# Side-chain replacements in a nanobody against a DUF960 protein

The surface covered by the nanobody lay across several strands of the target, their adjoining loops and the two ends of the chain. It mixed exposed tyrosines and aliphatic side chains with many acidic groups. The target was a DUF960 family protein from Bacillota.

Target sequence: MEYKFNGSRYVTRGISLGIPSALVMYLWGIIEERKKNKGVPMDYLQIFKLKSERKNRKRNLIITLSQEQPPYEEVHIISKFSDITEKIYVIDDIDHVTMLLPEEY

Starting nanobody: QVQLVESGGGLVQAGGSLRLSCAASGSISNTILTGWYRQAPGKQRELVATITRGGAEIYADSVKGRFTISRDNAKNTVYLQMNSLKPEDTAVYYCRHLDPEGHRLEPYWGQGTQVTVSS

Folding the sequences together gives this model.
Amino acid sequence: MEYKFNGSRYVTRGISLGIPSALVMYLWGIIEERKKNKGVPMDYLQIFKLKSERKNRKRNLIITLSQEQPPYEEVHIISKFSDITEKIYVIDDIDHVTMLLPEEY
Amino acid sequence: QVQLVESGGGLVQAGGSLRLSCAASGSISNTILTGWYRQAPGKQRELVATITRGGAEIYADSVKGRFTISRDNAKNTVYLQMNSLKPEDTAVYYCRHLDPEGHRLEPYWGQGTQVTVSS
Repeated sequence: MEYKFNGSRYVTRGISLGIPSALVMYLWGIIEERKKNKGVPMDYLQIFKLKSERKNRKRNLIITLSQEQPPYEEVHIISKFSDITEKIYVIDDIDHVTMLLPEEY
Repeated sequence: QVQLVESGGGLVQAGGSLRLSCAASGSISNTILTGWYRQAPGKQRELVATITRGGAEIYADSVKGRFTISRDNAKNTVYLQMNSLKPEDTAVYYCRHLDPEGHRLEPYWGQGTQVTVSS
């Protein structure tokens, strides 16, 4: 089965309460760009790892998007963003796409 | 192979309540998420509510505050409690399960349970 992530977008209460809305929008944007990569099919579960890093007095947010089958990983960096350490899941269920926290999975 | 059976539909007056059940013939303990969907005549199927294994609930805006989804693993059943029903809730209601391998368990889409809300 091919997972297209084309359904209506939903977020859980954990995402709404715990993740800045601008960052949620950015993560959705990463999903939209990921959908364009025809060379590596999407798994039904997409995993974001968010980690803040301080280097040379500059604060960057490192966003890693990954999946298990087939293995795939890409990295995005946002300069001067709030300190965040989170793991976020995005699940495709054909008619809807849900962003949620791992404890909500 | 696990089979799903929807039940609990019927005819009800506006303002009334119904409780839908989605019963599985086998264990649903590893089901990641269950979604309730509905389809009115001449319209596309739409999401109504979802519950995850971890208990997170998602609702379409049109049903928030009126519908409640719940899950009973001991009975292998997911429920949709529908309160304050409106004529626009009239539709055939379906459930679907998603497992950890990305497979979907669903009743035959031509079945479901009919809900009719009269004014």

Residues were numbered sequentially along each chain, without an antibody numbering scheme. All structures and binding changes were computed, and none was confirmed by measurement. Each mutant was compared with the parent sequence, meaning the best design up to that point.

## 1. L33Y+R53Y+G54P

In simulations of the complex, the L33Y+R53Y+G54P mutant bound far less favorably than the parent sequence. Binder L33, in CDR1, had packed on target D93. In CDR2, R53 had grazed target Y105 and G54 had made a backbone hydrogen bond with it. Proline lacks an amide hydrogen and restricts the backbone, but the mutant had no reliable pose, and no single replacement could be blamed.

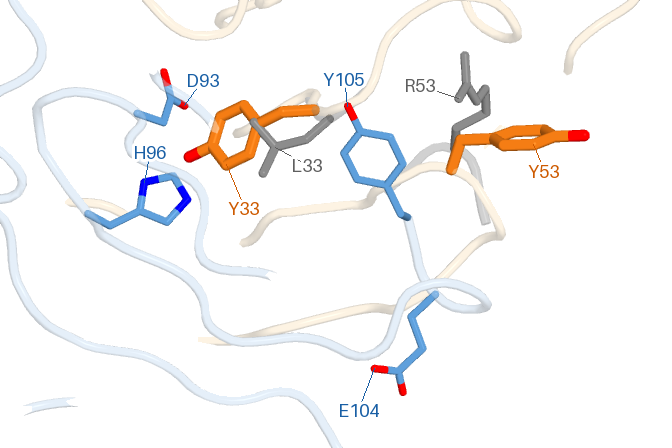
L33Y and R53Y laid onto the parent's pose near target D93, H96, E104 and Y105, with old side chains gray, new ones orange and target residues blue. The close-ups each come from a single predicted structure, whose polar contacts are dashed; the text follows the consensus of the predictions, so the two can differ.

## 2. L33T

The L33T mutant was predicted to be a much weaker binder. Shorter, polar threonine replaced the leucine resting on target D93. With no dependable pose, the contacts could not explain the loss.

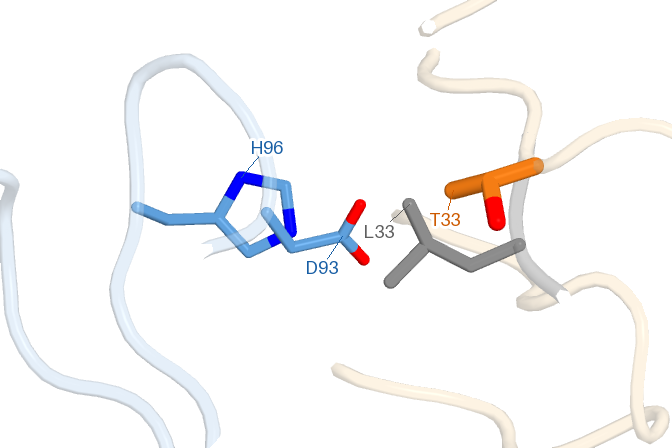
L33T beside target D93 and H96.

## 3. P100S+R104L

Incorporating P100S+R104L sharply reduced predicted affinity. In CDR3, P100 had only brushed target Y44, and R104 target M1 and Y3. The mutant could not be placed with confidence. Losing a rigid proline or a positive charge near this acidic surface may have mattered.

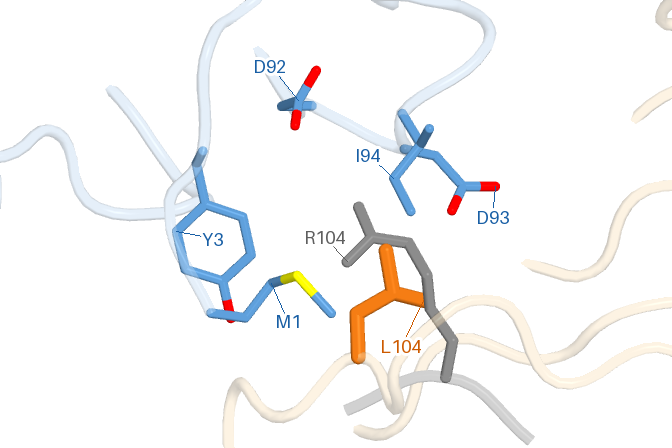
R104L laid onto the parent's pose near target M1, Y3 and D93.

## 4. T50L+D99N+R104F

Modelled binding under T50L+D99N+R104F was severely impaired. Binder T50, in CDR2, had lightly touched target H96, D99 had no lasting contact, and R104 had skimmed target M1 and Y3. These sparse contacts did not explain why the pose became uncertain.

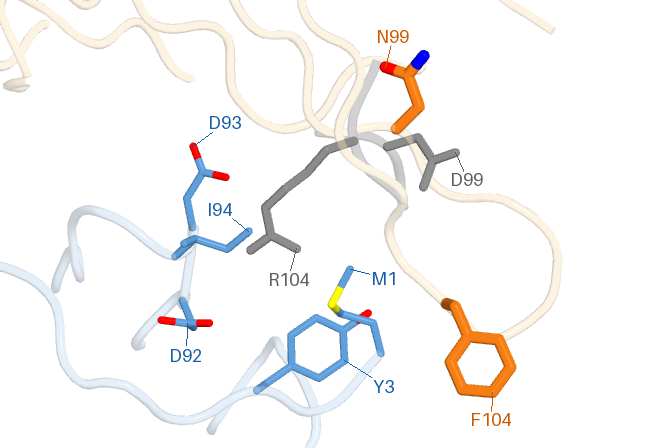
R104F and D99N laid onto the parent's pose near target M1, Y3 and I94.

## 5. L33F+R53Y+L98I

With L33F+R53Y+L98I, the nanobody was expected to bind far less avidly. Binder L33 had packed on target D93 and L98 on Y44, while R53 grazed Y105. No convincing pose emerged. As in the first mutant, aromatic rings occupied positions 33 and 53, but their effects could not be separated.

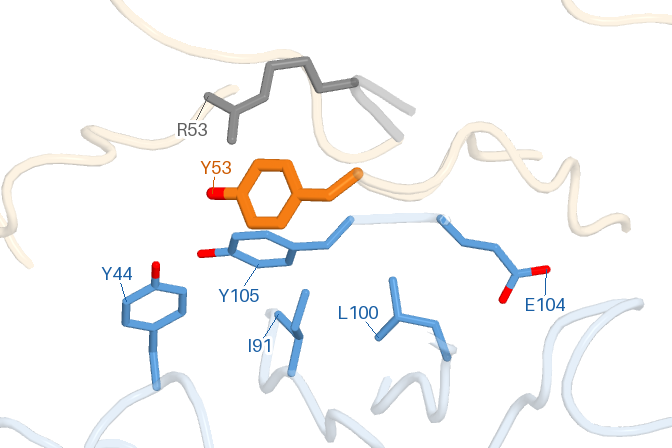
R53Y laid onto the parent's pose near target Y44, E104 and Y105.

## 6. A56T

In simulations, the A56T mutant bound much less favorably. The alanine, in CDR2, had packed against target T12 and E104. The mutant's placement was uncertain, but a branched side chain probably crowded a space suited to a methyl group.

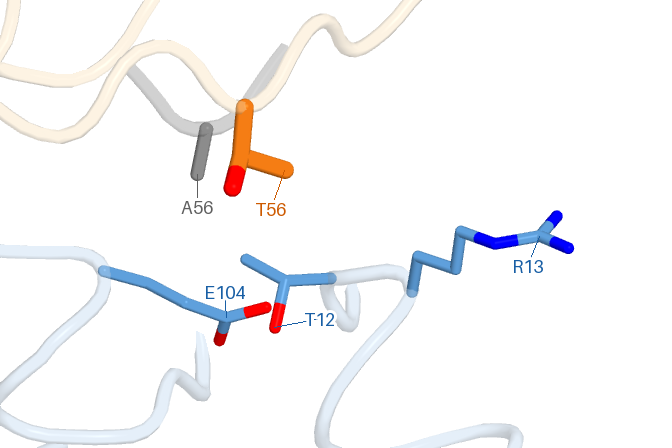
A56T beside target T12, R13 and E104.

## 7. P100R

The P100R mutant was predicted to be a much stronger binder. Where proline had hardly reached target Y44, arginine packed on it, hydrogen-bonded to it and formed a salt bridge with target E68. A long, positive side chain apparently suited this pairing of ring and carboxylate. Elsewhere, binder I32 lost its packing on target Y44, and framework Y37 its hydrogen bond to target H96. This mutant became the parent sequence.

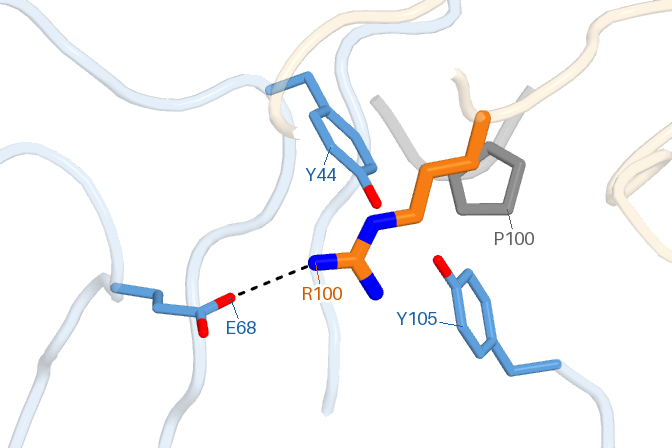
P100R beside target Y44, E68 and Y105.

## 8. D99I

Incorporating D99I left predicted affinity about the same. Neither side chain held a steady contact from this CDR3 position, which probably explained the tolerance, although binder L33 packed more closely on target D93. The replacement was not kept.

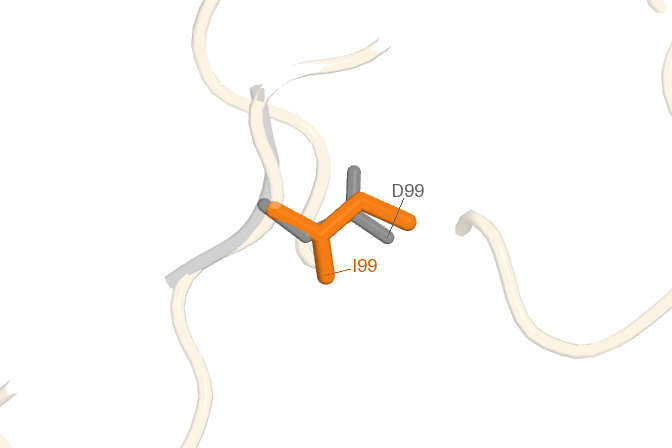
D99I, with no target residue close enough to be drawn.

## 9. H103G

Modelled binding under H103G was preserved. The CDR3 histidine had packed on target Q69, whereas glycine only brushed D43, Y44 and Q69. The ring's contact therefore seemed dispensable. The parent sequence was retained.

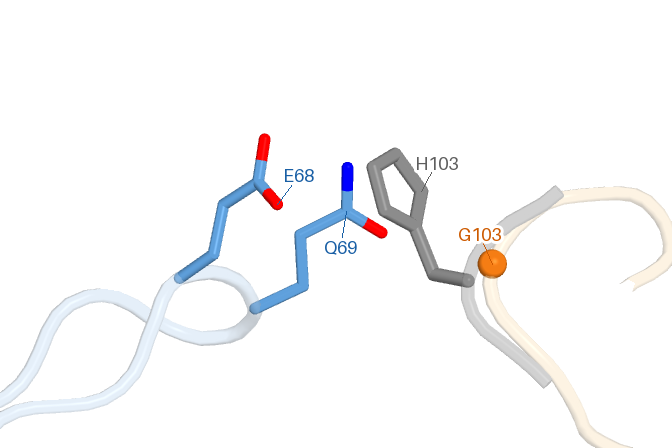
H103G beside target E68 and Q69.

## 10. R53N+G54E+I58T

With R53N+G54E+I58T, the nanobody was expected to bind much less avidly. Binder R53 had grazed target Y105, G54 now had its backbone bond with E104, and I58 had packed on Y10, T12 and T98. No reliable pose remained. Reduced packing at 58 and a new negative charge near target E104 were both plausible causes.

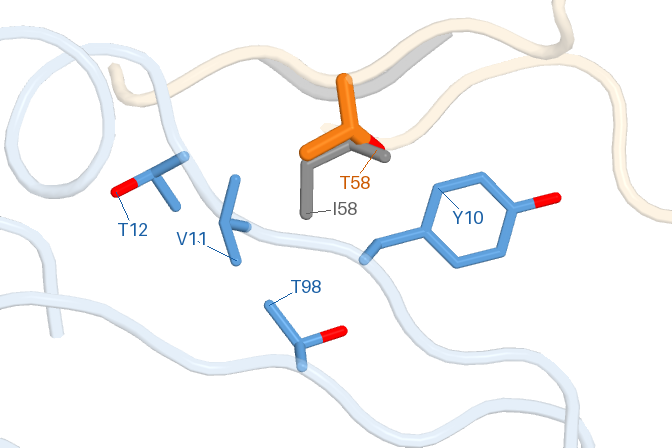
I58T laid onto the parent's pose near target Y10, T12 and T98.

## 11. R53K+I58A+R96K

In simulations, the R53K+I58A+R96K mutant bound far less favorably. Binder R96, in CDR3, had formed salt bridges with target D93 and D95 and a hydrogen bond to the D93 backbone. The lysines preserved charge at 53 and 96, whereas alanine removed most of the side chain covering target Y10, T12 and T98. Position 58 was again suspect, though it was not isolated and the pose was uncertain.

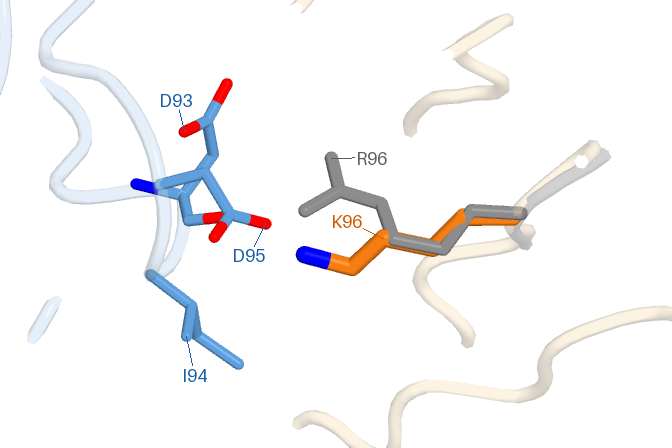
R96K laid onto the parent's pose near target D93, I94 and D95.

## 12. T52H

The T52H mutant was predicted to be a weaker binder. The CDR2 threonine had hydrogen-bonded to the backbone of target E104. Histidine instead bonded to target D93 and packed on T98 and L100. Binder G54 shifted its backbone bond from target E104 to Y105, and R96 lost its salt bridge with target D93. The new contacts apparently did not repay those displaced.

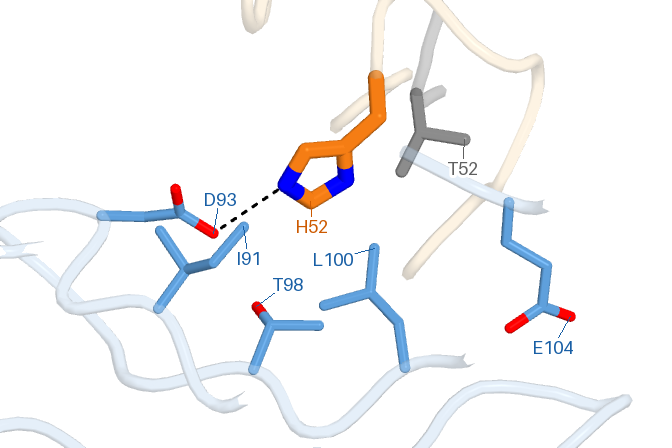
T52H among target D93, T98, L100 and E104.

## 13. H103G+R104Q+E106V

Incorporating H103G+R104Q+E106V did not appreciably alter predicted affinity. Glycine gave up the packing on target Q69, glutamine skimmed target M1 and Y3 as arginine had, and position 106 remained without steady contact. In this parent, the charge of R104 seemed unnecessary. None of the three was carried forward.

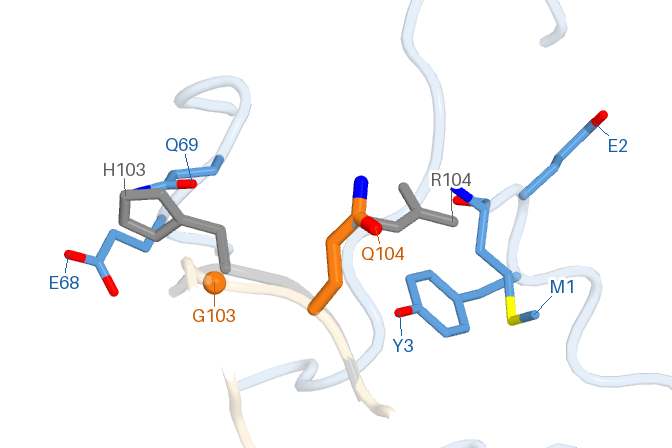
H103G and R104Q near target M1, Y3, E68 and Q69.

## 14. T52L+R53T+A56T

Modelled binding under T52L+R53T+A56T was greatly impaired, with no trustworthy pose. Leucine could not supply the hydroxyl with which T52 had bonded to the target E104 backbone, and R53 had only grazed target Y105. A56T, next to target T12 and E104, had already been damaging alone in the starting design and might have sufficed here.

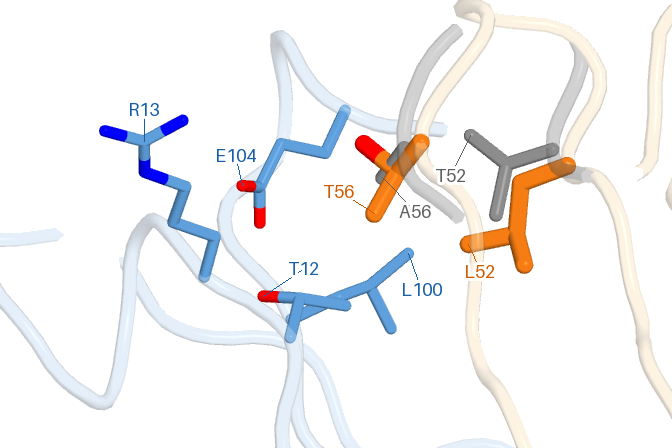
A56T and T52L near target T12, L100 and E104.

## 15. G54H

With G54H, the nanobody was expected to bind less avidly. Glycine's backbone bond with target E104 gave way to packing on E104 and a hydrogen bond to the Y105 backbone. The contacts alone did not explain the decline, but the CDR2 turn may have needed glycine's conformational freedom.

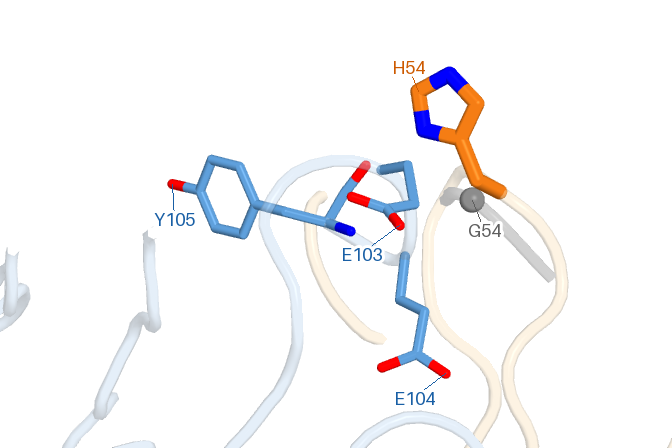
G54H beside target E103, E104 and Y105.

## 16. T52V+Y59K+H103M

In simulations, the T52V+Y59K+H103M mutant bound much less favorably. Position 59 still just touched target Y10, and methionine packed on target Q69 as histidine had. Valine, similar to threonine in shape but lacking its hydroxyl, packed on target Y105 and lost the bond to the E104 backbone. That loss was the likeliest cause, though it was not tested alone.

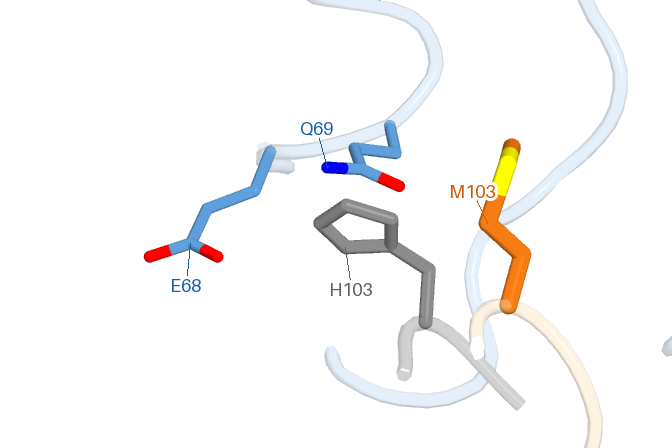
H103M beside target E68 and Q69.

## 17. L33T+H103G

The L33T+H103G mutant was predicted to be a stronger binder. Leucine had only grazed target D93 in this parent, whereas threonine both packed on it and hydrogen-bonded to it. Glycine retained only slight contact with target Q69. Binder Y37 gained a hydrogen bond to target D95 and L105 gained packing on Y3, while P107 lost its packing on I94.

Because H103G alone had been neutral, a hydroxyl facing the target carboxylate was a plausible source of the gain. Yet L33T had fared very poorly in the starting design, so its value evidently depended on R100, G103 or both. Both replacements entered the parent sequence.

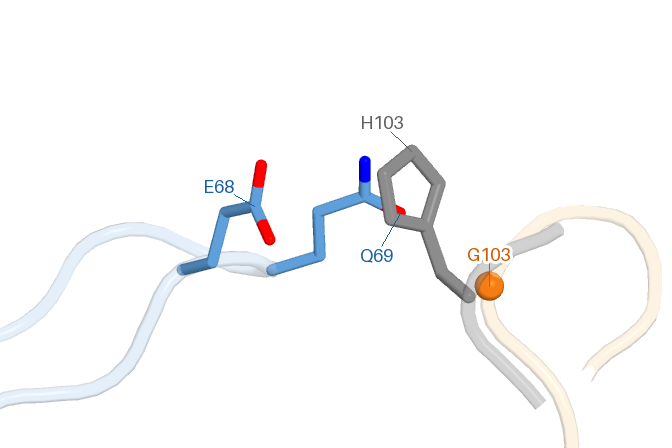
H103G beside target E68 and Q69.

## 18. E101R

Incorporating E101R left predicted affinity essentially unchanged, and it was not kept. Neither residue made a lasting contact from this CDR3 position. Positive charge apparently offered little without a partner within reach.

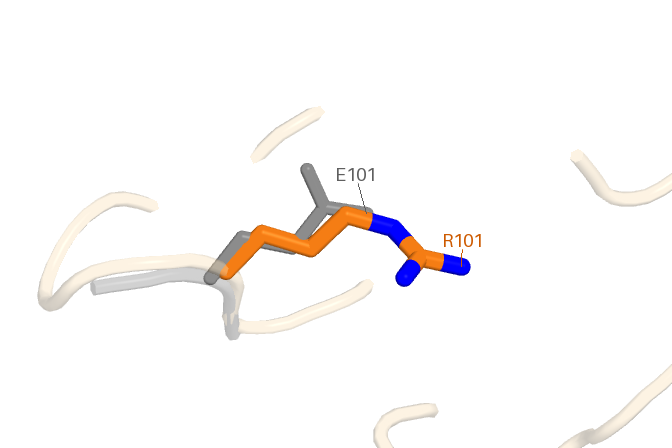
E101R, with no target residue near enough to be drawn.

## 19. R96T+R100K+L105A

Modelled binding under R96T+R100K+L105A was improved. Binder position 96 exchanged its salt bridges with target D93 and D95 for packing on I94. Lysine packed on target Y44, as R100 had in this parent. A105 no longer packed on target I94 but kept its packing on Y3 and Y44 and its backbone bond to Y3.

Binder Y37 gained packing on target I94 and a bond to the D93 backbone, and I32 returned to target Y44. Smaller side chains may have let the surfaces settle together, although no replacement could be credited alone. All three were kept.

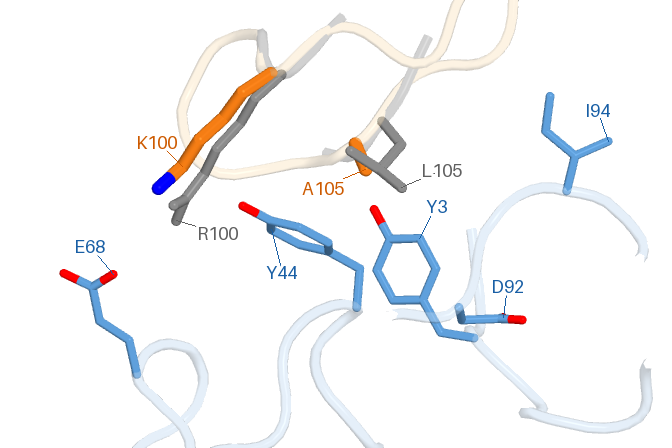
L105A and R100K near target Y3, Y44, E68 and I94.

## What the predictions favored

The best design carried L33T+R96T+P100K+H103G+L105A and was predicted to bind far better than the starting nanobody, with a confidently modelled interface.

Final nanobody: QVQLVESGGGLVQAGGSLRLSCAASGSISNTITTGWYRQAPGKQRELVATITRGGAEIYADSVKGRFTISRDNAKNTVYLQMNSLKPEDTAVYYCTHLDKEGGRAEPYWGQGTQVTVSS

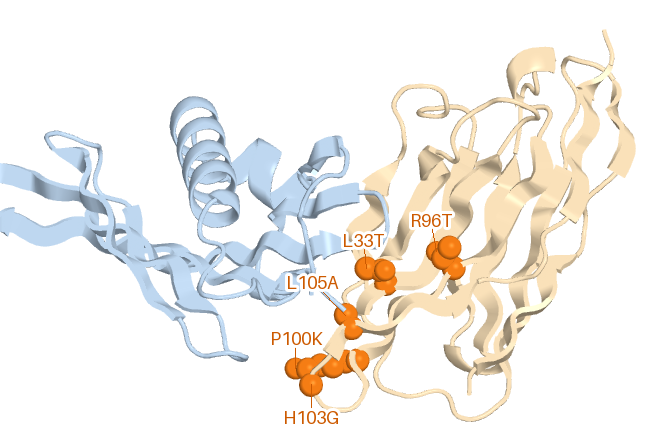
The final complex, with the target pale blue, the binder pale orange and side chains differing from the start shown as orange spheres.

Around target Y44, the predictions favored a long, basic side chain at binder position 100, supported by I32 and A105. The acidic stretch from target D93 to H96 suited hydrogen-bonding groups, supplied by binder T33, Y37 and T50, with framework R45 pairing with D95. Target I94, within that stretch, took packing from binder Y37, T96, P107 and W109, and salt bridges from position 96 were not required.

In CDR2, the predictions favored a small hydroxyl-bearing residue at 52, glycine at 54 and alanine at 56. They also pointed, less directly, to a sizeable hydrophobic side chain at 58 over target Y10, T12 and T98. The changes to avoid were added bulk at 52, 54 or 56, and probably loss of the hydroxyl at 52 or trimming of I58. Positions 99, 101 and 103 tolerated substantial change, whereas position 33 had to be judged together with the CDR3 sequence that accompanied it.